# Designing a nanobody against a PilZ domain

The target is a PilZ domain-containing protein from Alphaproteobacteria.

Target sequence: MIWNYVREQKPRATNRRRYRRHTVAQMRAEIDQTKARIQDISEASVRVIGAPSWLVPGQGIAMRLIFPTPKKEIRIPIYGQVLRRSEIGLIVIYSRPLDHWSISFKTLIDAGHNLVSA

Starting nanobody, numbered sequentially like the target: QVQLVESGGGLVQAGGSLRLSCAASGFTDPVWRMEWYRQAPGKEREGVATIFPNGHGTRYADSVKGRFTISRDNAKNTVYLQMNSLKPEDTAVYYCNVLTVSRDGVEVDYWGQGTQVTVSA

Here is the predicted structure of the unmutated complex.
């Protein structure tokens, strides 16, 4: 709350200036009809292993993020642009799919980490 | 050194138009995603429009589709929001947001100071 009221004070060297990357076991992406593994993800980008080979930097892409949770998989449609393709994966920068994405994203990441005995 | 400067806000009658600008300067890393947000009094900030490099992936909030257009001028390193058919409910402070990504993959976002748009009946 308080920090949100000073958000117009960016750019600054704070944690809010850098997005954390998270690794969640069994997190997947659906691109077209291809199911691929998510290696890691932040609030602004996702790294995908096994994405279709025709995707190249600069290309627009629609896909679903599939968050594993204890109750069910949560599927979030996103739209973005391919930043890079390398041997370590396809990196996509995406637009925020929901209002309050920071809160929703943290909730979904935390739920994925709570998959005990999975 | 890094600066995001919004301009183009003001007072306009309903049905009118405004063009907002956000000039980005001082960045050493590539500017990738640029967005416009708005915040009306007593309301939470909401996303308005998004643009990626090369014009791919423009996205709009449902409330502004068909009326607002986001665009980017590569020569001026500037993003624009053309706002047509303005309504009183468009009254808000409009903010520019820019995401940079370094060669090392470090992601940083930056916010402008905002520009006031007021639409009178």

All structures and binding outcomes here are computational estimates, and none has been measured.

1. Y110R: predicted binding holds steady versus the starting design. The binder's Y110, in CDR3, has no stable contact with the target. Arginine packs against the target's R16 but brings two positive charges together, and these effects may cancel. The mutation is not kept.

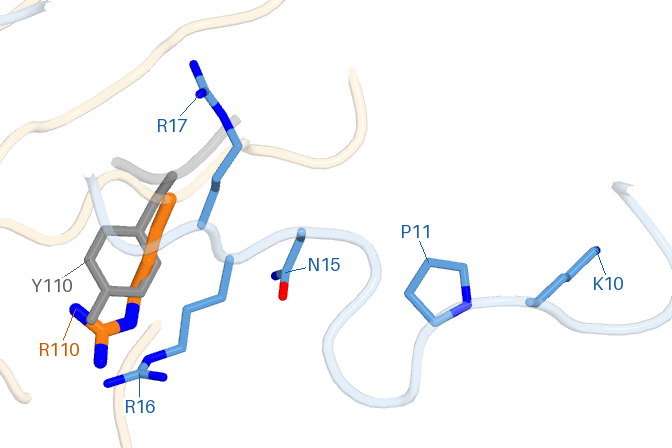
Y110R near target N15, R16 and R17, with the old side chain gray, the new one orange and target residues blue. These views use one predicted model apiece and draw its polar contacts as dashes; a bond that most other predictions lack is treated as absent in the text.

2. With F52T + D109Q in place, the target is predicted to be engaged far worse than by the starting design. In CDR2, F52 covers target G80, Q81 and I93 through S95. In CDR3, D109 pairs backbones with target R17, hydrogen-bonds to Y19 and forms a salt bridge with R96. The candidate has no reliable pose, and losing either the ring or the charge could be responsible.

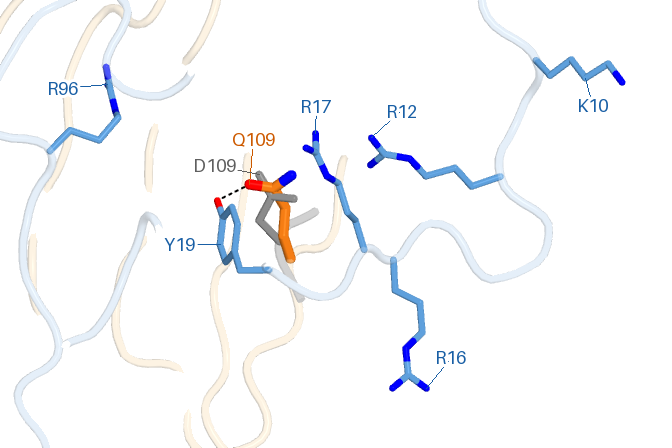
D109Q with target R16, R17, Y19 and R96.

3. S102R + D109N yields a much looser predicted binder, which cannot be placed with confidence. The backbone of S102, in CDR3, originally hydrogen-bonds to target R84, so an arginine here could be repelled. Asparagine keeps the shape of D109 but removes its charge. Both mutations make the loop more positive against an arginine-rich surface, a plausible cause of the decline.

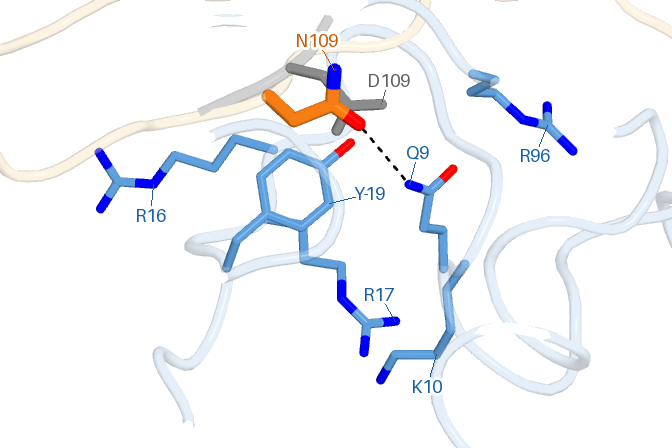
D109N with target R16, R17, Y19 and R96.

4. L99Y: modelled binding is about unchanged. Leucine and tyrosine at this CDR3 position both pack against target Y19, A44 and I93, and the binder's W32 gains a contact with I93. The pocket appears to accept a ring without rewarding it, and the starting design remains the best so far.

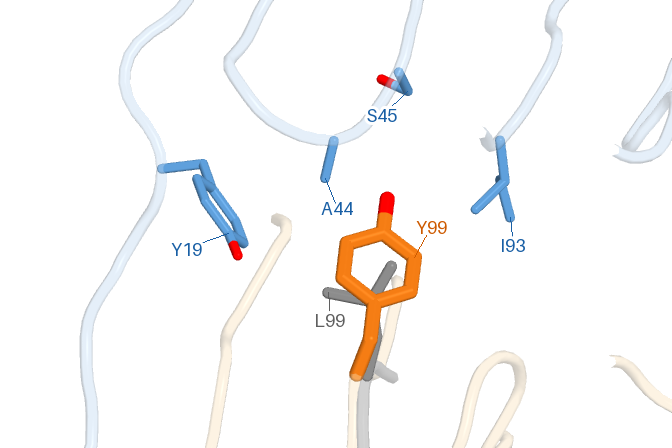
L99Y with target Y19, A44, S45 and I93.

5. With V101P in place, predicted engagement is far worse. V101, in CDR3, rests against target L83, whereas the proline candidate finds no dependable pose. Proline is also nonpolar, but it restricts the backbone and lacks an amide hydrogen, so it may distort the loop.

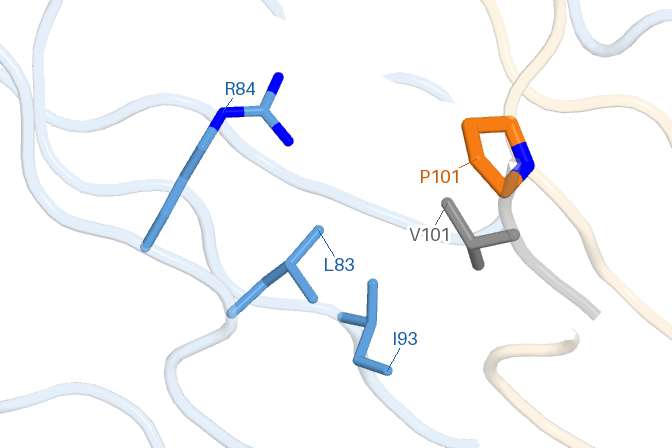
V101P with target L83, R84 and I93.

6. F52W + V106I is expected to give a much looser binder, and its pose is uncertain. Both mutations enlarge side chains already touching the target: F52 on the patch around I93 and Y94, and V106, in CDR3, on R18. Crowding is possible at either site.

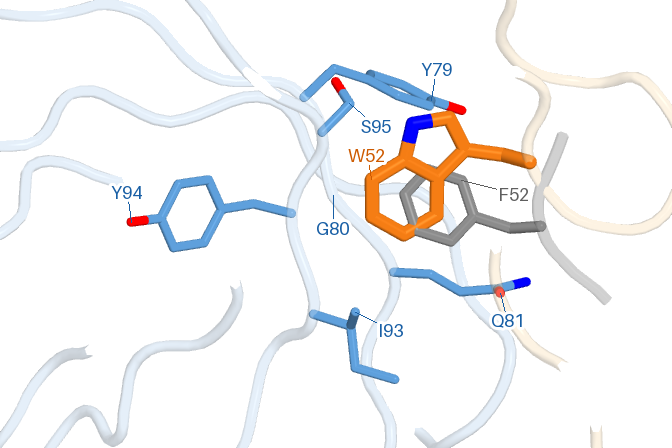
F52W with target Y79 through Q81 and I93 through S95.

7. G47N + V108T: predicted binding deteriorates, with no reliable pose. Framework residue G47 only grazes target D99, and V108 in CDR3 lies at the edge of target R17 and R18. Such faint contacts do not explain the loss, and the starting design stands.

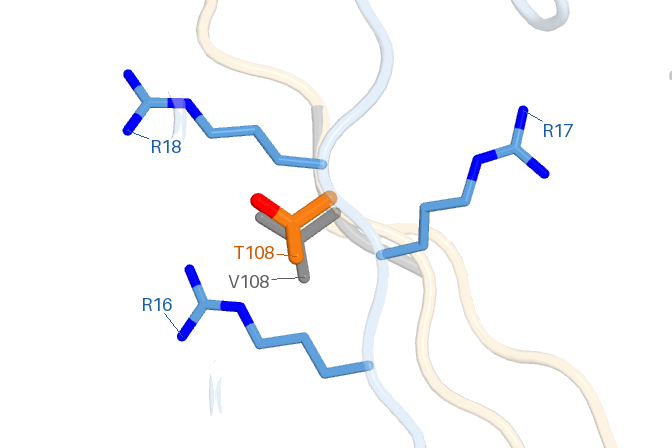
V108T with target R16, R17 and R18.

8. With N54Y in place, the target is predicted to be engaged better. N54, in CDR2, scarcely reaches target G58 and Q81. Tyrosine packs against both and against L83, while its backbone hydrogen-bonds to Q81. The pose shifts, bringing the binder's W32 and R33 onto target I93 and F52 onto Y79. The gain may come as much from this reseating as from the ring itself. This becomes the best design so far.

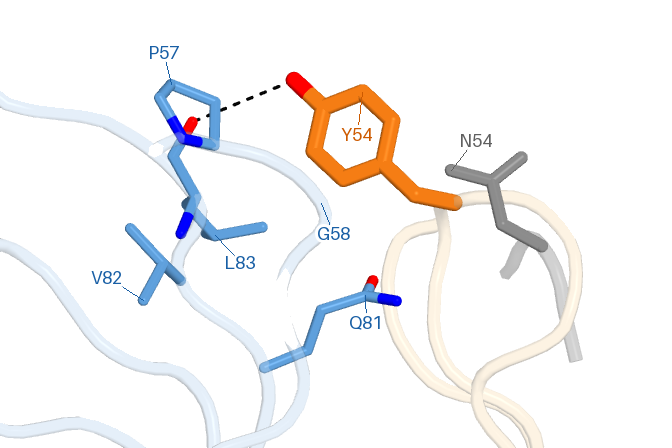
N54Y with target G58, Q81 and L83.

9. Y54W + E107Y yields a far looser predicted binder with no trustworthy pose. Tryptophan enlarges the ring lying on target Q81. E107, in CDR3, pairs backbones with target Y19, forms a salt bridge with R21 and hydrogen-bonds to S42 and S45. Tyrosine cannot reproduce a carboxylate's network, making E107Y the likelier cause, although it is not tested alone.

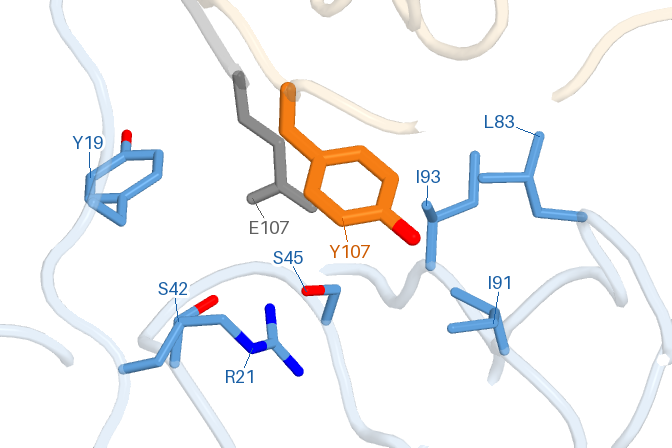
E107Y with target Y19, R21, S42 and S45.

10. F52Y + D109E: predicted binding improves over the best design so far. Y52 gives up most of the phenylalanine's packing, keeps target S95 and hydrogen-bonds to the backbone of R96. The longer E109 retains the contacts with target R17 and Y19 and adds a salt bridge to R17. As the pose shifts, the binder's W32 leaves L83 for Q81 and Y94, and R33 loses I93 and Y94. Either new polar interaction could contribute, and both mutations are carried forward.

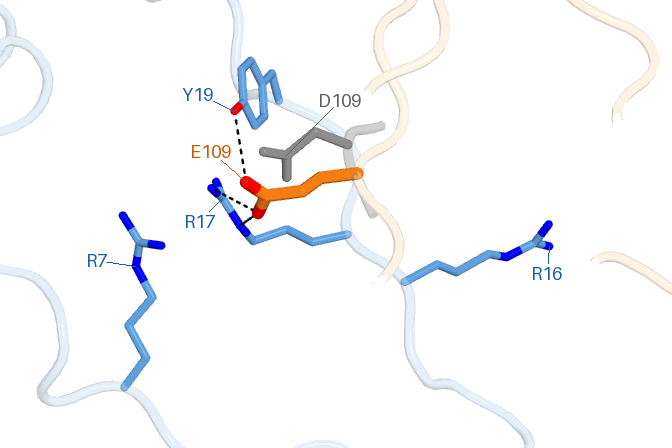
D109E with target R7, R16, R17 and Y19.

11. With Y52T + Y110W in place, modelled engagement is far worse. T52 hydrogen-bonds to target Q81 but loses S95 and R96. The pose moves, and the binder's W32 loses Y94 and S95. W110 adds target A13 to the R16 contact that Y110 now makes, and E109 gains a salt bridge with R96. These additions apparently cannot offset the disruption around S95.

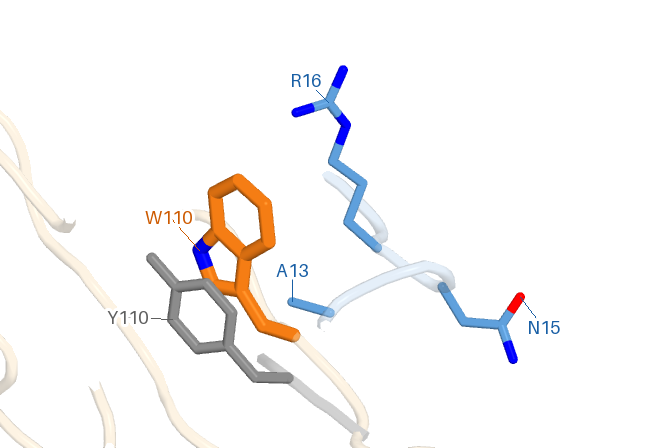
Y110W with target A13, N15 and R16.

12. Y52F + L99D is predicted to yield a much looser binder, with its placement unresolved. Phenylalanine removes the hydroxyl available to bond with the backbone of target R96, while aspartate puts a charge where leucine packs on target Y19. Earlier designs accommodate F52, so suspicion falls more on burying the aspartate.

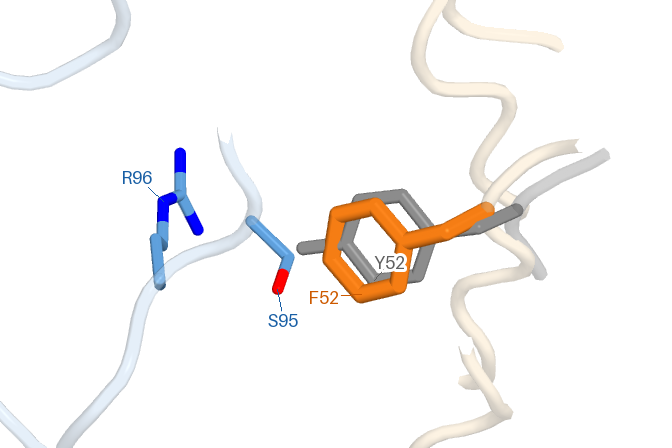
Y52F with target S95 and R96.

13. G47R + R103S: computed binding improves. G47 has no steady contact, whereas R47 packs along target R96, despite their like charges, and hydrogen-bonds to the backbone of D99. In CDR3, both arginine and serine at 103 only brush target L83, R84 and I91. The gain may reflect the new framework contact, less positive charge near R84, or both. The pair joins the best design so far.

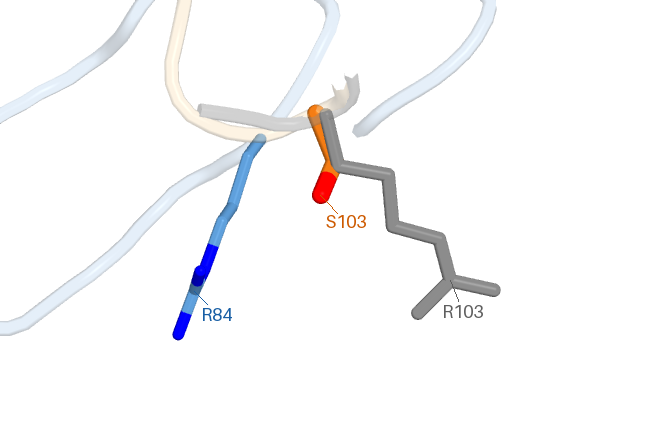
R103S beside target R84.

14. With G105Y + E107Y in place, predicted engagement falls sharply and no convincing pose emerges. The backbone of G105, in CDR3, hydrogen-bonds to target R21 and S45, which E107 also holds. Two bulky rings probably crowd this polar site while depriving R21 of its acidic partner.

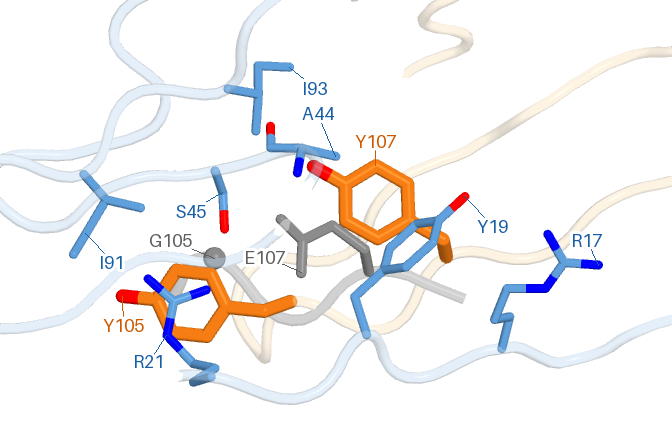
G105Y + E107Y with target Y19, R21, A44 and S45.

15. L99M + V106A yields a looser predicted binder. Methionine keeps target Y19 and adds A44, but alanine loses the valine's packing on R18. The binder's V108 picks up R18, yet E107 loses its backbone bond with Y19, and W32 its bond to Y94. The smaller residue at 106 may unsettle the loop, though methionine could also contribute.

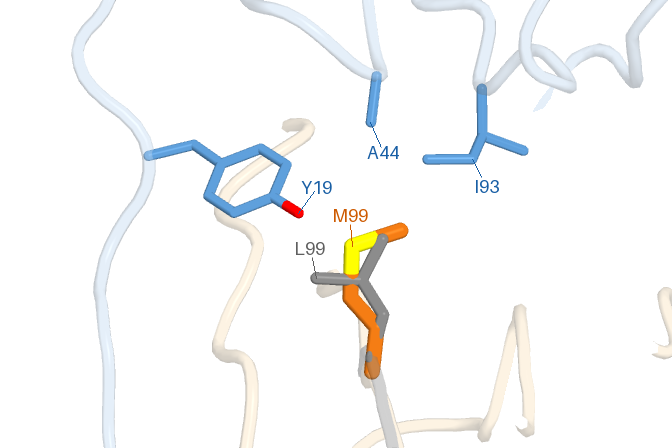
L99M with target Y19, A44 and I93.

16. Y54N: predicted binding holds steady versus the best design so far. By now Y54 packs only on target Q81. Asparagine nearly loses that contact, while the binder's H56 gains one with Y79. The earlier benefit of tyrosine thus seems to depend on the surrounding residues and pose. Y54 is retained.

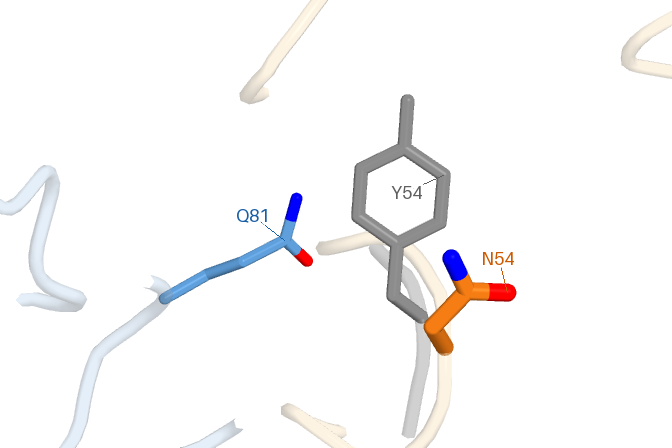
Y54N beside target Q81.

17. With R47Y + Y52H in place, the target is expected to be engaged far worse. Y47 packs on target R96 and D99, and H52 on S95, but both backbone-directed hydrogen bonds disappear. The binder's W32, R33 and Y54 also lose packing, despite a new salt bridge from its R59 to target D99. Packing alone appears to be a poor substitute for those bonds.

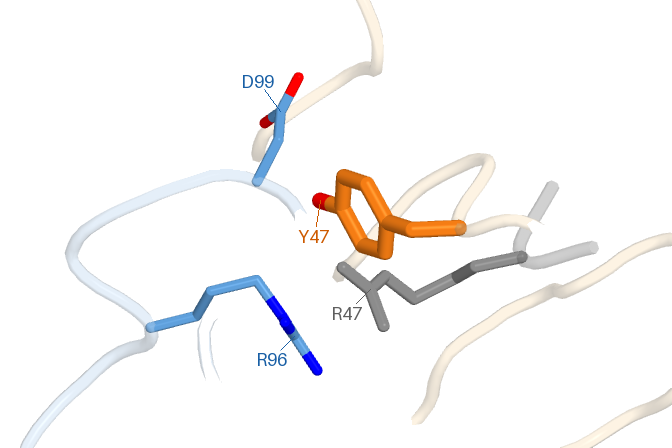
R47Y with target R96 and D99.

18. V106D + E107F gives a much looser predicted binder without a reliable pose. Aspartate replaces the valine lying on target R18, and phenylalanine removes the carboxylate serving R21, S42 and S45. An acid one position earlier does not appear to compensate.

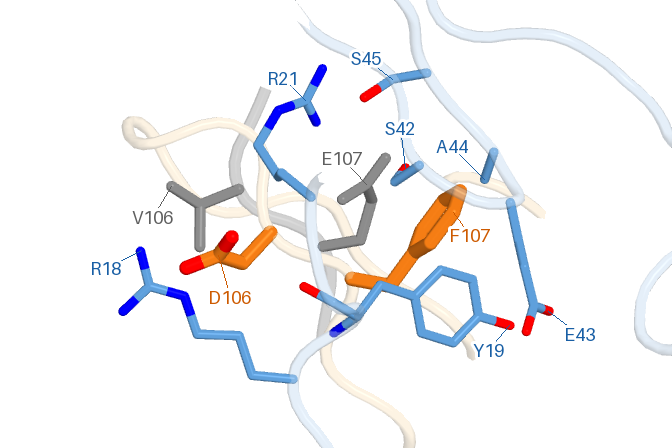
V106D + E107F laid onto the earlier design's pose, with target R18, Y19, R21, S42 and S45.

19. Y54R + S102T: modelled binding is about the same. R54 makes no lasting contact, but the binder's H56 now packs on target Y79 and Q81, and S103 on R84. Threonine at 102, like serine, only skims target L83. Both positions seem peripheral in this pose, and neither mutation is kept.

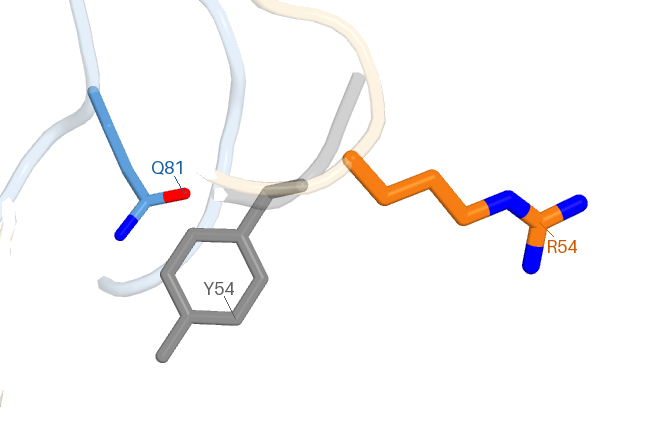
Y54R beside target Q81.

The best design overall carries G47R + F52Y + N54Y + R103S + D109E. It is predicted to bind far better than the starting nanobody, with a confidently modelled interface.

Final sequence: QVQLVESGGGLVQAGGSLRLSCAASGFTDPVWRMEWYRQAPGKERERVATIYPYGHGTRYADSVKGRFTISRDNAKNTVYLQMNSLKPEDTAVYYCNVLTVSSDGVEVEYWGQGTQVTVSA

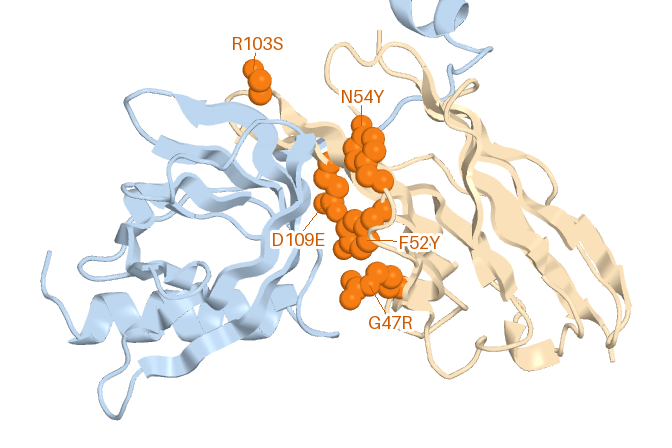
The final complex, with the target pale blue, the binder pale orange and side chains that differ from the start as orange spheres.

Against this target, the predictions favor a CDR3 that runs along target N15 through R21, pairing backbones and supplying acidic side chains. Binder E107 serves target R21, S42 and S45, while E109 serves R17 and Y19, and D104 pairs with R84. Nonpolar residues suit binder positions 99, 101 and 106, against target Y19, L83 and R18 respectively. Glycine at 105 sits close to target R21 and S45.

Around target Y94 through D99, the predictions favor W32 and Y52, which combine aromatic packing with hydrogen bonds to the target backbone. Binder E35 pairs with target R96, and R47 reaches the backbone of D99. Position 54 is tolerant in the final pose.

The predictions argue against proline at binder position 101. With less certainty, because the mutations come in pairs, they also disfavor removing the acid at 107 or 109, placing aspartate at 99, adding bulk at 105, shrinking 106, and putting threonine, histidine or tryptophan at 52.